A binder for this site must pair with a cluster of basic side chains while also fitting the small hydroxyl groups and hydrophobic residues between them, across a mostly helical surface bordered by strands. The target is an ArnR1-like winged helix-turn-helix domain-containing protein from a Nitrososphaerota archaeon, and the binder is a 120-residue nanobody (VHH).

Target sequence: MPSDDSSVASETTAQTAPSNPPMAQQQIARRGRTEIMASLLEAAKEAKSRTHLMYASELDSRGLKKYLSFLISKNFVELQSRSTTRYRITTKGLEFLETHRKLESLQSV

Starting nanobody: DVQLVESGGGLVQAGGSLGLSCAASGTDDSGLIMGWYRQAPGKQREMVATSYYDGDTNYADSAKGRFTISRDNAKNTVYLQMNSLKPEDTAVYYCNYKDWSDDGPLESYWGQGTQVTVSS

Predicted complex (target, then binder):
Amino acid sequence: MPSDDSSVASETTAQTAPSNPPMAQQQIARRGRTEIMASLLEAAKEAKSRTHLMYASELDSRGLKKYLSFLISKNFVELQSRSTTRYRITTKGLEFLETHRKLESLQSV
Amino acid sequence: DVQLVESGGGLVQAGGSLGLSCAASGTDDSGLIMGWYRQAPGKQREMVATSYYDGDTNYADSAKGRFTISRDNAKNTVYLQMNSLKPEDTAVYYCNYKDWSDDGPLESYWGQGTQVTVSS
């Protein structure tokens, strides 16, 4: 029975263990947020509803509200309001997205 | 429905300071965009300051450098700190709360307003 605990080590087997990642943790968090922003900007290349963006980004409502309010405040996304409110990438947002894609490609093998 | 209650208005001498607050109820989360508007007698209602859910802000030129908007999403409350007040700041100040409904238009709610009077 005591060997049952050995599976704990295999569960998170090292590969996920950020044993000592001072700066790395912050950079990983920033990359995650930037990737979420990029996915929203990609989806919003054509005007999209809130519900569509939730689905595309896999965020819950509060998560989407946080990211979408940031994109709106920076004028990366604009609102188009008629019978429904839709969100569409701006020229500034597109420039941000293209820069992100370029950085991403330079950082991959 | 969202209900908004402003407080903090009153009479203050020119050069003085006043803090406004607006508590929102009837929702589990803070608004996408919250802000303060004002309307002086005989004038159109105008934006003073806007706070986004993410923490970013925007100010009317007349407010920059003197007013500070902030929000506490946990308390669903937005604040306006007004410093270096001038008689021309005299107005009824209204809290505004904008949030989405599913795929409908943004819903916009207004408080009943709080009077700010700046004596010269």

Every structure and binding effect described here is computed, not measured. Numbering is sequential along each chain and follows no antibody scheme. Each variant is compared with the working design, the best one so far, which is initially the starting nanobody.

The first variant is S30L+W100Q, and predicted affinity falls. In the working design, Ser30 of CDR1 makes a backbone hydrogen bond to target Lys65, and Trp100 of CDR3 lies against target Arg50, Leu64, Lys65 and Leu68. The variant has no reliable pose. Glutamine probably cannot replace the broad indole surface, although either swap could be responsible.

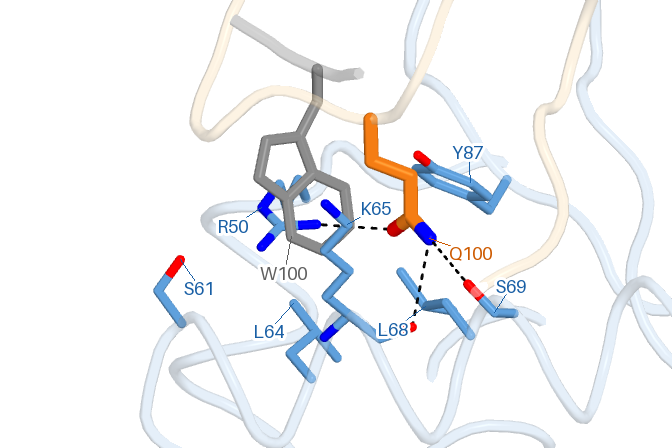
W100Q, with the old side chain gray, the new one orange and target residues blue, including Arg50, Leu64, Lys65 and Leu68. In every panel, a dashed line is a polar contact in that particular model; some don't hold up in repeat predictions, and the text doesn't count them.

With G31N, predicted affinity is far lower. Gly31 in CDR1 has no steady contact with the target, and the variant cannot be placed confidently, so contacts do not explain the loss. Glycine may allow a loop shape that a side chain disturbs.

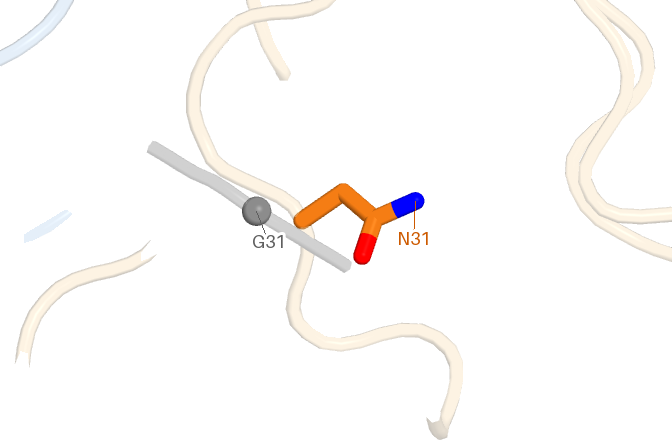
G31N, with no target residue near enough to draw.

The predicted effect of Y52H is negative. Tyr52 in CDR2 rests on target Ser73, whereas the histidine variant has no dependable binding geometry. The smaller, more polar ring may cover this part of the helix less well.

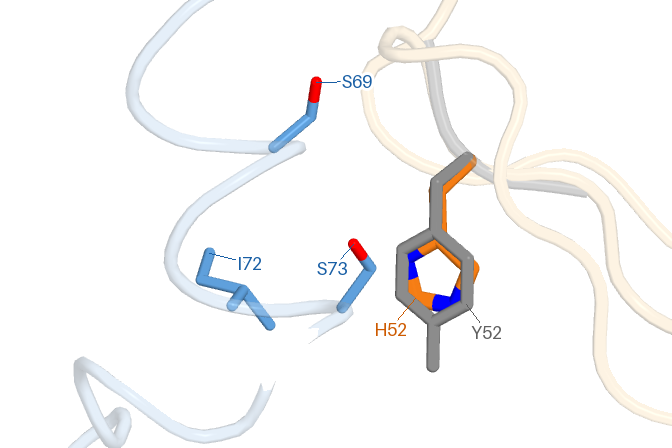
Y52H, laid onto the working design's pose, beside target Ser69, Ile72 and Ser73.

D103Y leaves predicted affinity about the same and is not kept. Asp103 in CDR3 hydrogen-bonds to target Thr51, including its backbone, while tyrosine finds no lasting partner. Binder Gly104 and Pro105 lose their contacts with target Thr85 and Ser83, respectively, and binder Trp100 trades contact with target Leu68 for a hydrogen bond to target Tyr87. The loop seems able to rearrange at little net cost.

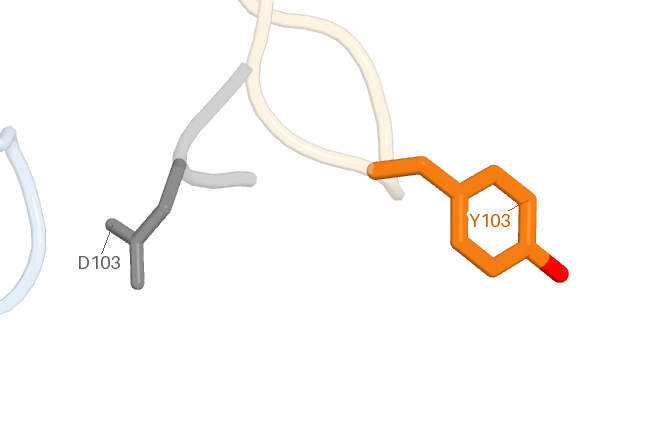
D103Y, with the old binder laid onto the new pose and no target residue close enough to show.

Predicted affinity falls with D28G+Y52D. Asp28 in CDR1 only grazes target Arg62, while binder Tyr52 covers target Ser73. No trustworthy pose emerges for the variant. Exchanging the ring for a short carboxylate is a plausible cause, but added flexibility in CDR1 could also contribute.

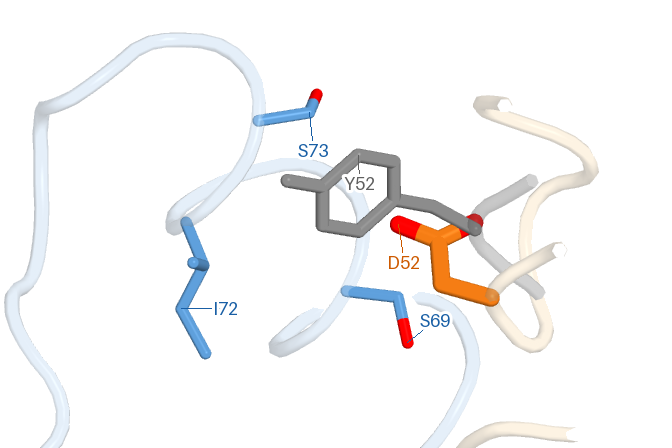
Y52D near target Ser69, Ile72 and Ser73.

For Y52S+Y53H, the predicted effect is strongly negative. These adjacent CDR2 tyrosines lie along the target helix, Tyr52 on target Ser73 and Tyr53 on target Lys65 and Lys66. Shrinking both presumably removes much of that cover, and the variant's placement is uncertain.

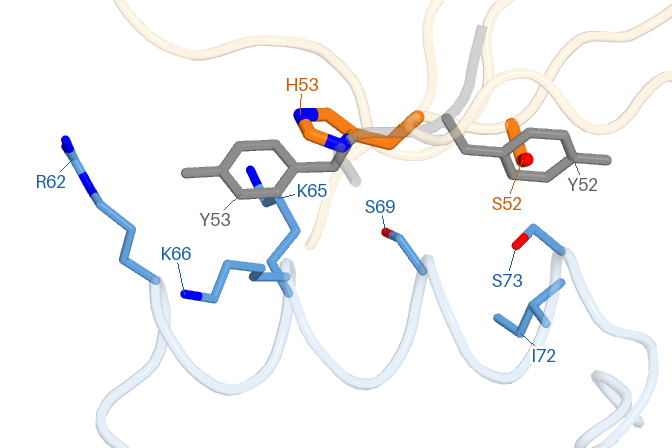
Y52S+Y53H with target residues including Lys65, Lys66 and Ser73.

Y53T alone makes predicted affinity fall sharply. A tyrosine ring offers a flat face to the hydrocarbon stems of target Lys65 and Lys66, which short, branched threonine probably cannot span. No reliable pose is available to confirm this.

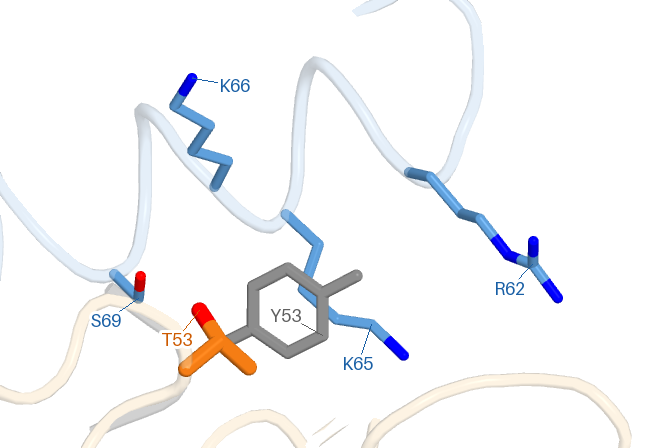
Y53T, superposed on the working design's pose, with target Arg62, Lys65, Lys66 and Ser69.

G31V gives much lower predicted affinity. No steady glycine contact is there to lose, yet the binding mode becomes uncertain. Since a polar and a hydrophobic replacement both fare badly, the likely constraint is backbone shape or space within CDR1.

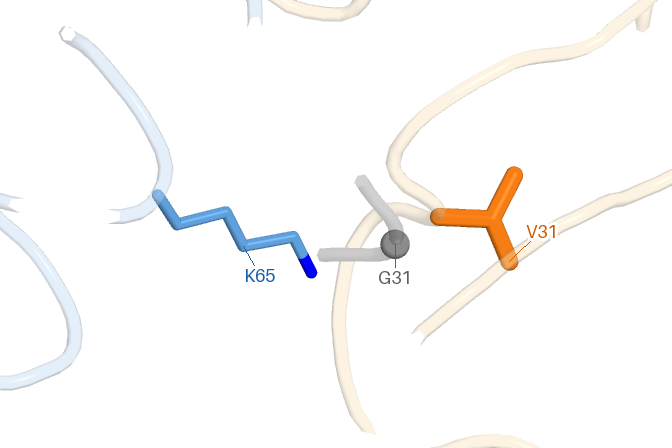
G31V next to target Lys65.

With Y53N, predicted affinity falls steeply. The ring that lay against target Lys65 and Lys66 gives way to a small amide, and the complex is no longer modelled with confidence. As with threonine, hydrogen-bonding ability appears to be no substitute for a large ring.

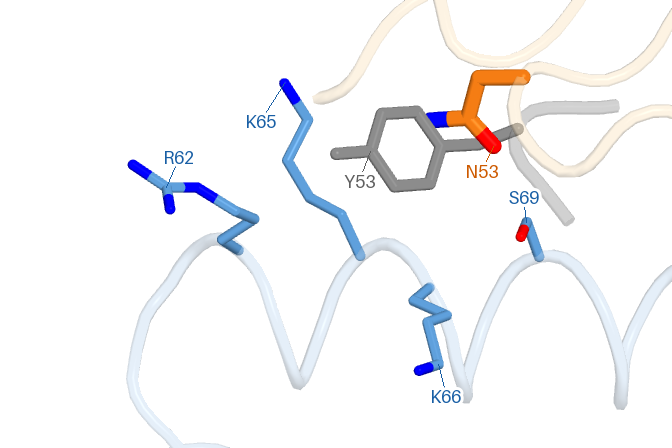
Y53N among target Arg62, Lys65, Lys66 and Ser69.

L32I+Y53H has a large negative predicted effect. Leu32 in CDR1 sits against target Lys65 and Ser69, sharing that lysine with binder Tyr53. The new contacts cannot be assigned. Both variants containing His53 fare badly, but neither isolates it, and isoleucine's branching near the backbone may matter too.

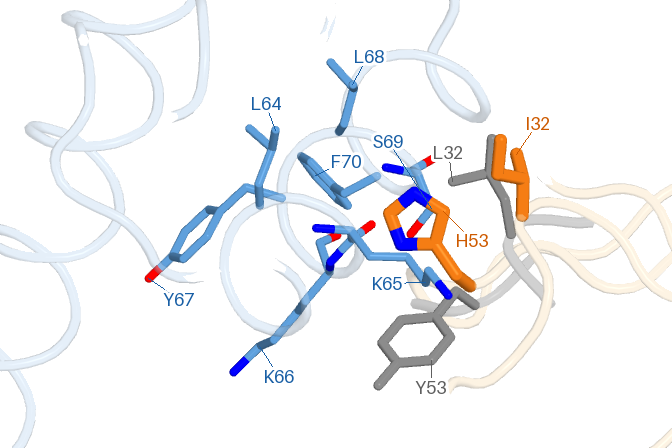
L32I+Y53H, laid onto the working design's pose, along the target stretch from Leu64 to Phe70.

Predicted affinity is lower for Y53L+W100T. The swaps remove the CDR2 and CDR3 rings that both touch target Lys65, and no convincing pose remains. Lost aromatic surface is a reasonable explanation, though the contacts do not show why the drop is milder than for Y53T or Y53N alone.

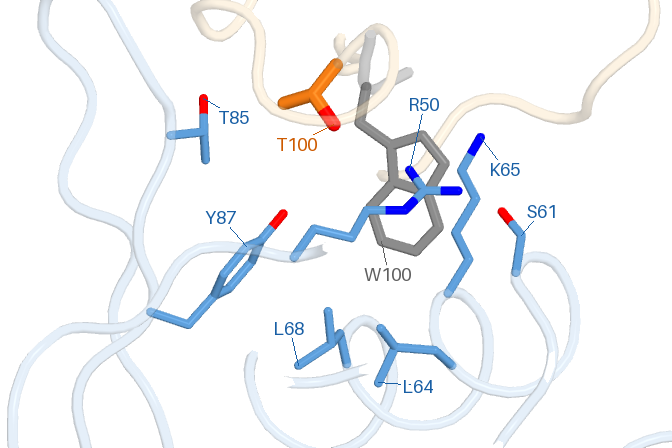
W100T with target residues including Arg50, Leu64, Lys65 and Leu68.

In the G31Q+Y52K variant, predicted affinity is far lower. The CDR1 glycine gains a side chain, and the ring on target Ser73 becomes a positive charge near target Lys74. Loop strain and repulsion are both possible, but the pose is unresolved and the swaps cannot be separated.

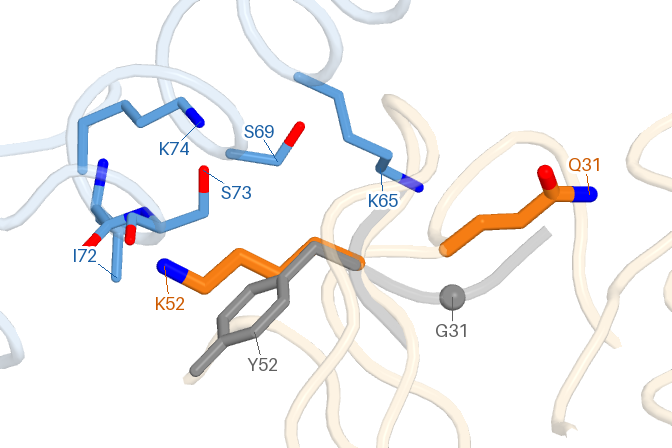
G31Q+Y52K, overlaid on the working design's pose, with target residues including Lys65, Ser73 and Lys74.

The predicted effect of D54K+D99N is strongly negative. Asp54 in CDR2 contacts target Ser69 and Phe70, with a backbone hydrogen bond to the serine, and Asp99 in CDR3 forms a salt bridge with target Lys65. The variant, which has no credible pose, loses both acids and adds a positive charge. That shift probably suits this basic surface poorly.

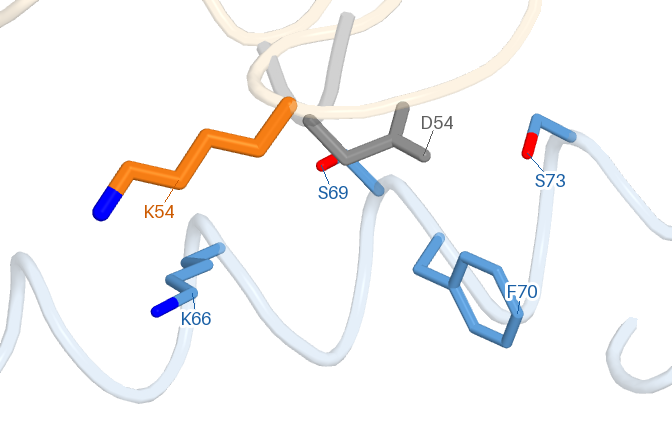
D54K, laid onto the working design's pose, near target Lys66, Ser69, Phe70 and Ser73.

With S30K+D54N, predicted affinity rises greatly, and this variant becomes the working design. Lys30 keeps the backbone hydrogen bond to target Lys65, and Asn54 keeps the aspartate's contacts with target Ser69 and Phe70. Elsewhere, binder Tyr52 reaches target Ile72, and binder Gly104 gains a backbone hydrogen bond to target Thr85. A neutral amide may be easier to bury beside phenylalanine than a carboxylate, although this variant cannot assign the gain to either swap.

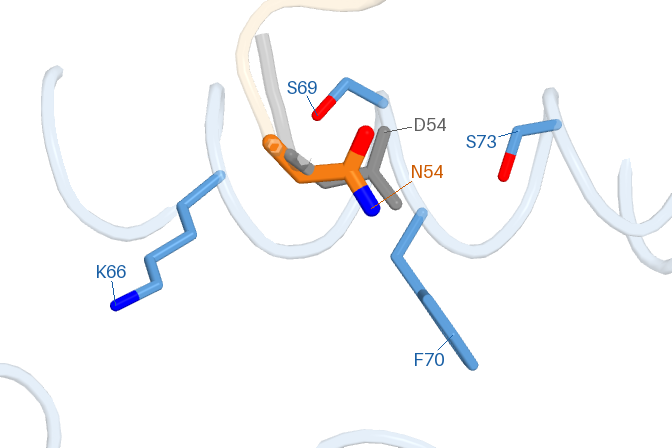
D54N beside target Lys66, Ser69, Phe70 and Ser73.

Y53D+N54Y makes predicted affinity fall a long way. The ring on target Lys65 and Lys66 is lost, a bulky one replaces the amide against target Ser69 and Phe70, and the pose becomes unreliable. Any attraction between aspartate and the lysines is apparently outweighed by lost packing, crowding at binder position 54, or both.

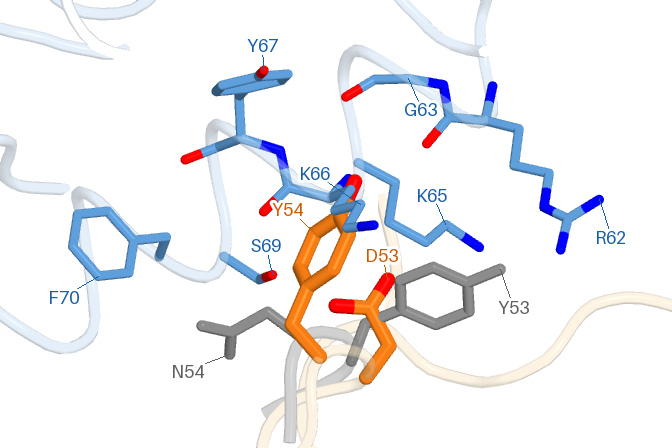
Y53D+N54Y, superposed on the working design's pose, with target residues including Lys65, Lys66, Ser69 and Phe70.

Predicted affinity is higher with K30S+K98N, and both swaps are carried forward. The restored Ser30 makes the same backbone hydrogen bond to target Lys65, so lysine appears dispensable there. CDR3 position 98 has no steady target contact as lysine or asparagine, while binder Asp29 gains packing against target Arg62. Removing positive charges may ease repulsion from the basic site, but the share of each swap is unknown.

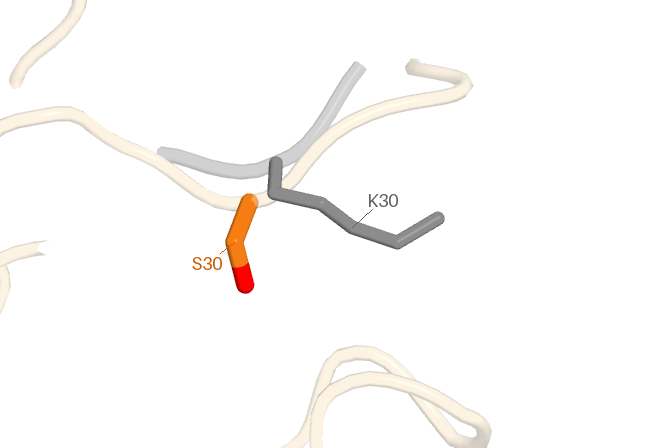
K30S, with no target residue within drawing range.

P105N has a positive predicted effect and joins the working design. Pro105 in CDR3 leans on target Ser83, whereas asparagine lies against target Thr84 and hydrogen-bonds to the backbone of target Thr85. Binder Asn58 gains a hydrogen bond to the backbone of target Ser73, binder Trp100 gains one to target Tyr87, and binder Leu106 gains packing on target Thr85. In exchange, binder Asp102 loses its salt bridge and backbone hydrogen bond to target Arg50, and binder Asp103 releases the backbone of target Thr51. Unlike proline, asparagine can donate hydrogen bonds, which may help seat the loop along the target strand.

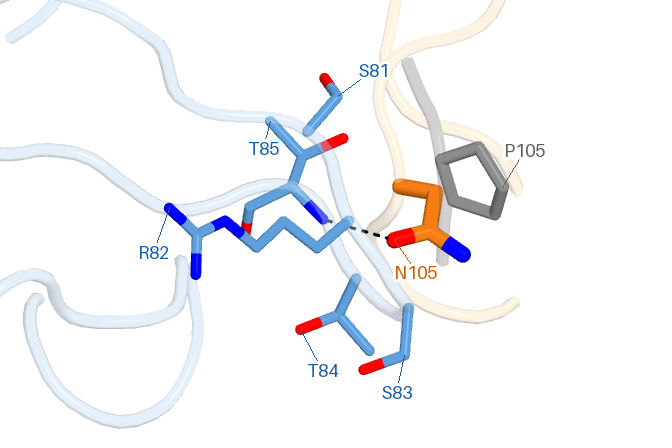
P105N alongside the target stretch from Ser81 to Thr85.

With Y53F, predicted affinity is essentially unchanged, and the working design keeps tyrosine. Phenylalanine preserves the contacts with target Lys65 and Lys66 and also touches target Arg62. This suggests that the six-membered ring matters and the hydroxyl adds little.

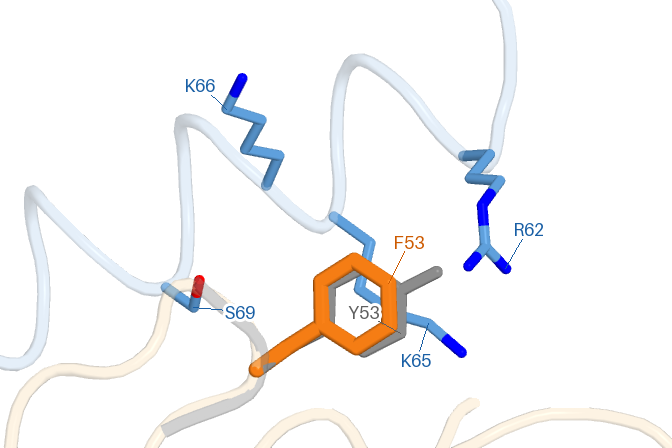
Y53F with target Arg62, Lys65, Lys66 and Ser69.

The best design overall carries D54N+K98N+P105N. Its predicted affinity is far higher than that of the starting nanobody, and its interface is modelled with confidence.

Final nanobody: DVQLVESGGGLVQAGGSLGLSCAASGTDDSGLIMGWYRQAPGKQREMVATSYYNGDTNYADSAKGRFTISRDNAKNTVYLQMNSLKPEDTAVYYCNYNDWSDDGNLESYWGQGTQVTVSS

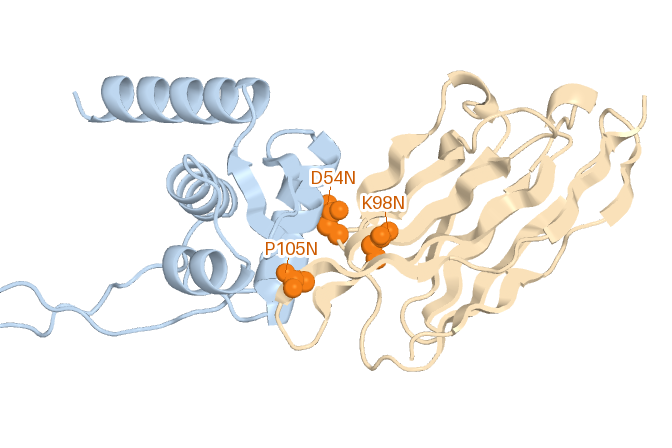
The final complex, with the target pale blue, the binder pale orange and the side chains changed by D54N+K98N+P105N as orange spheres.

The predictions favor a binder that surrounds target Lys65 with both charge and nonpolar surface. Binder Asp29 and Asp99 form salt bridges to it, Ser30 adds a backbone hydrogen bond, and Leu32, Tyr53 and Trp100 press against it. Further along the helix, binder Tyr52 covers target Ile72 and Ser73, and binder Asp56 pairs with target Lys74.

On the binder, the preferred residues are glycine at 31, tyrosine at 52, tyrosine or phenylalanine at 53, and asparagine at 105, which engages target Thr85 together with binder Leu106. Tryptophan at 100 and neutral amides at 54 and 98 also look favorable, though the evidence comes only from paired swaps. Position 103 tolerates tyrosine without benefit. The predictions argue against adding a side chain at 31, shrinking the aromatic residues and, less certainly, bringing extra positive charge to this basic site.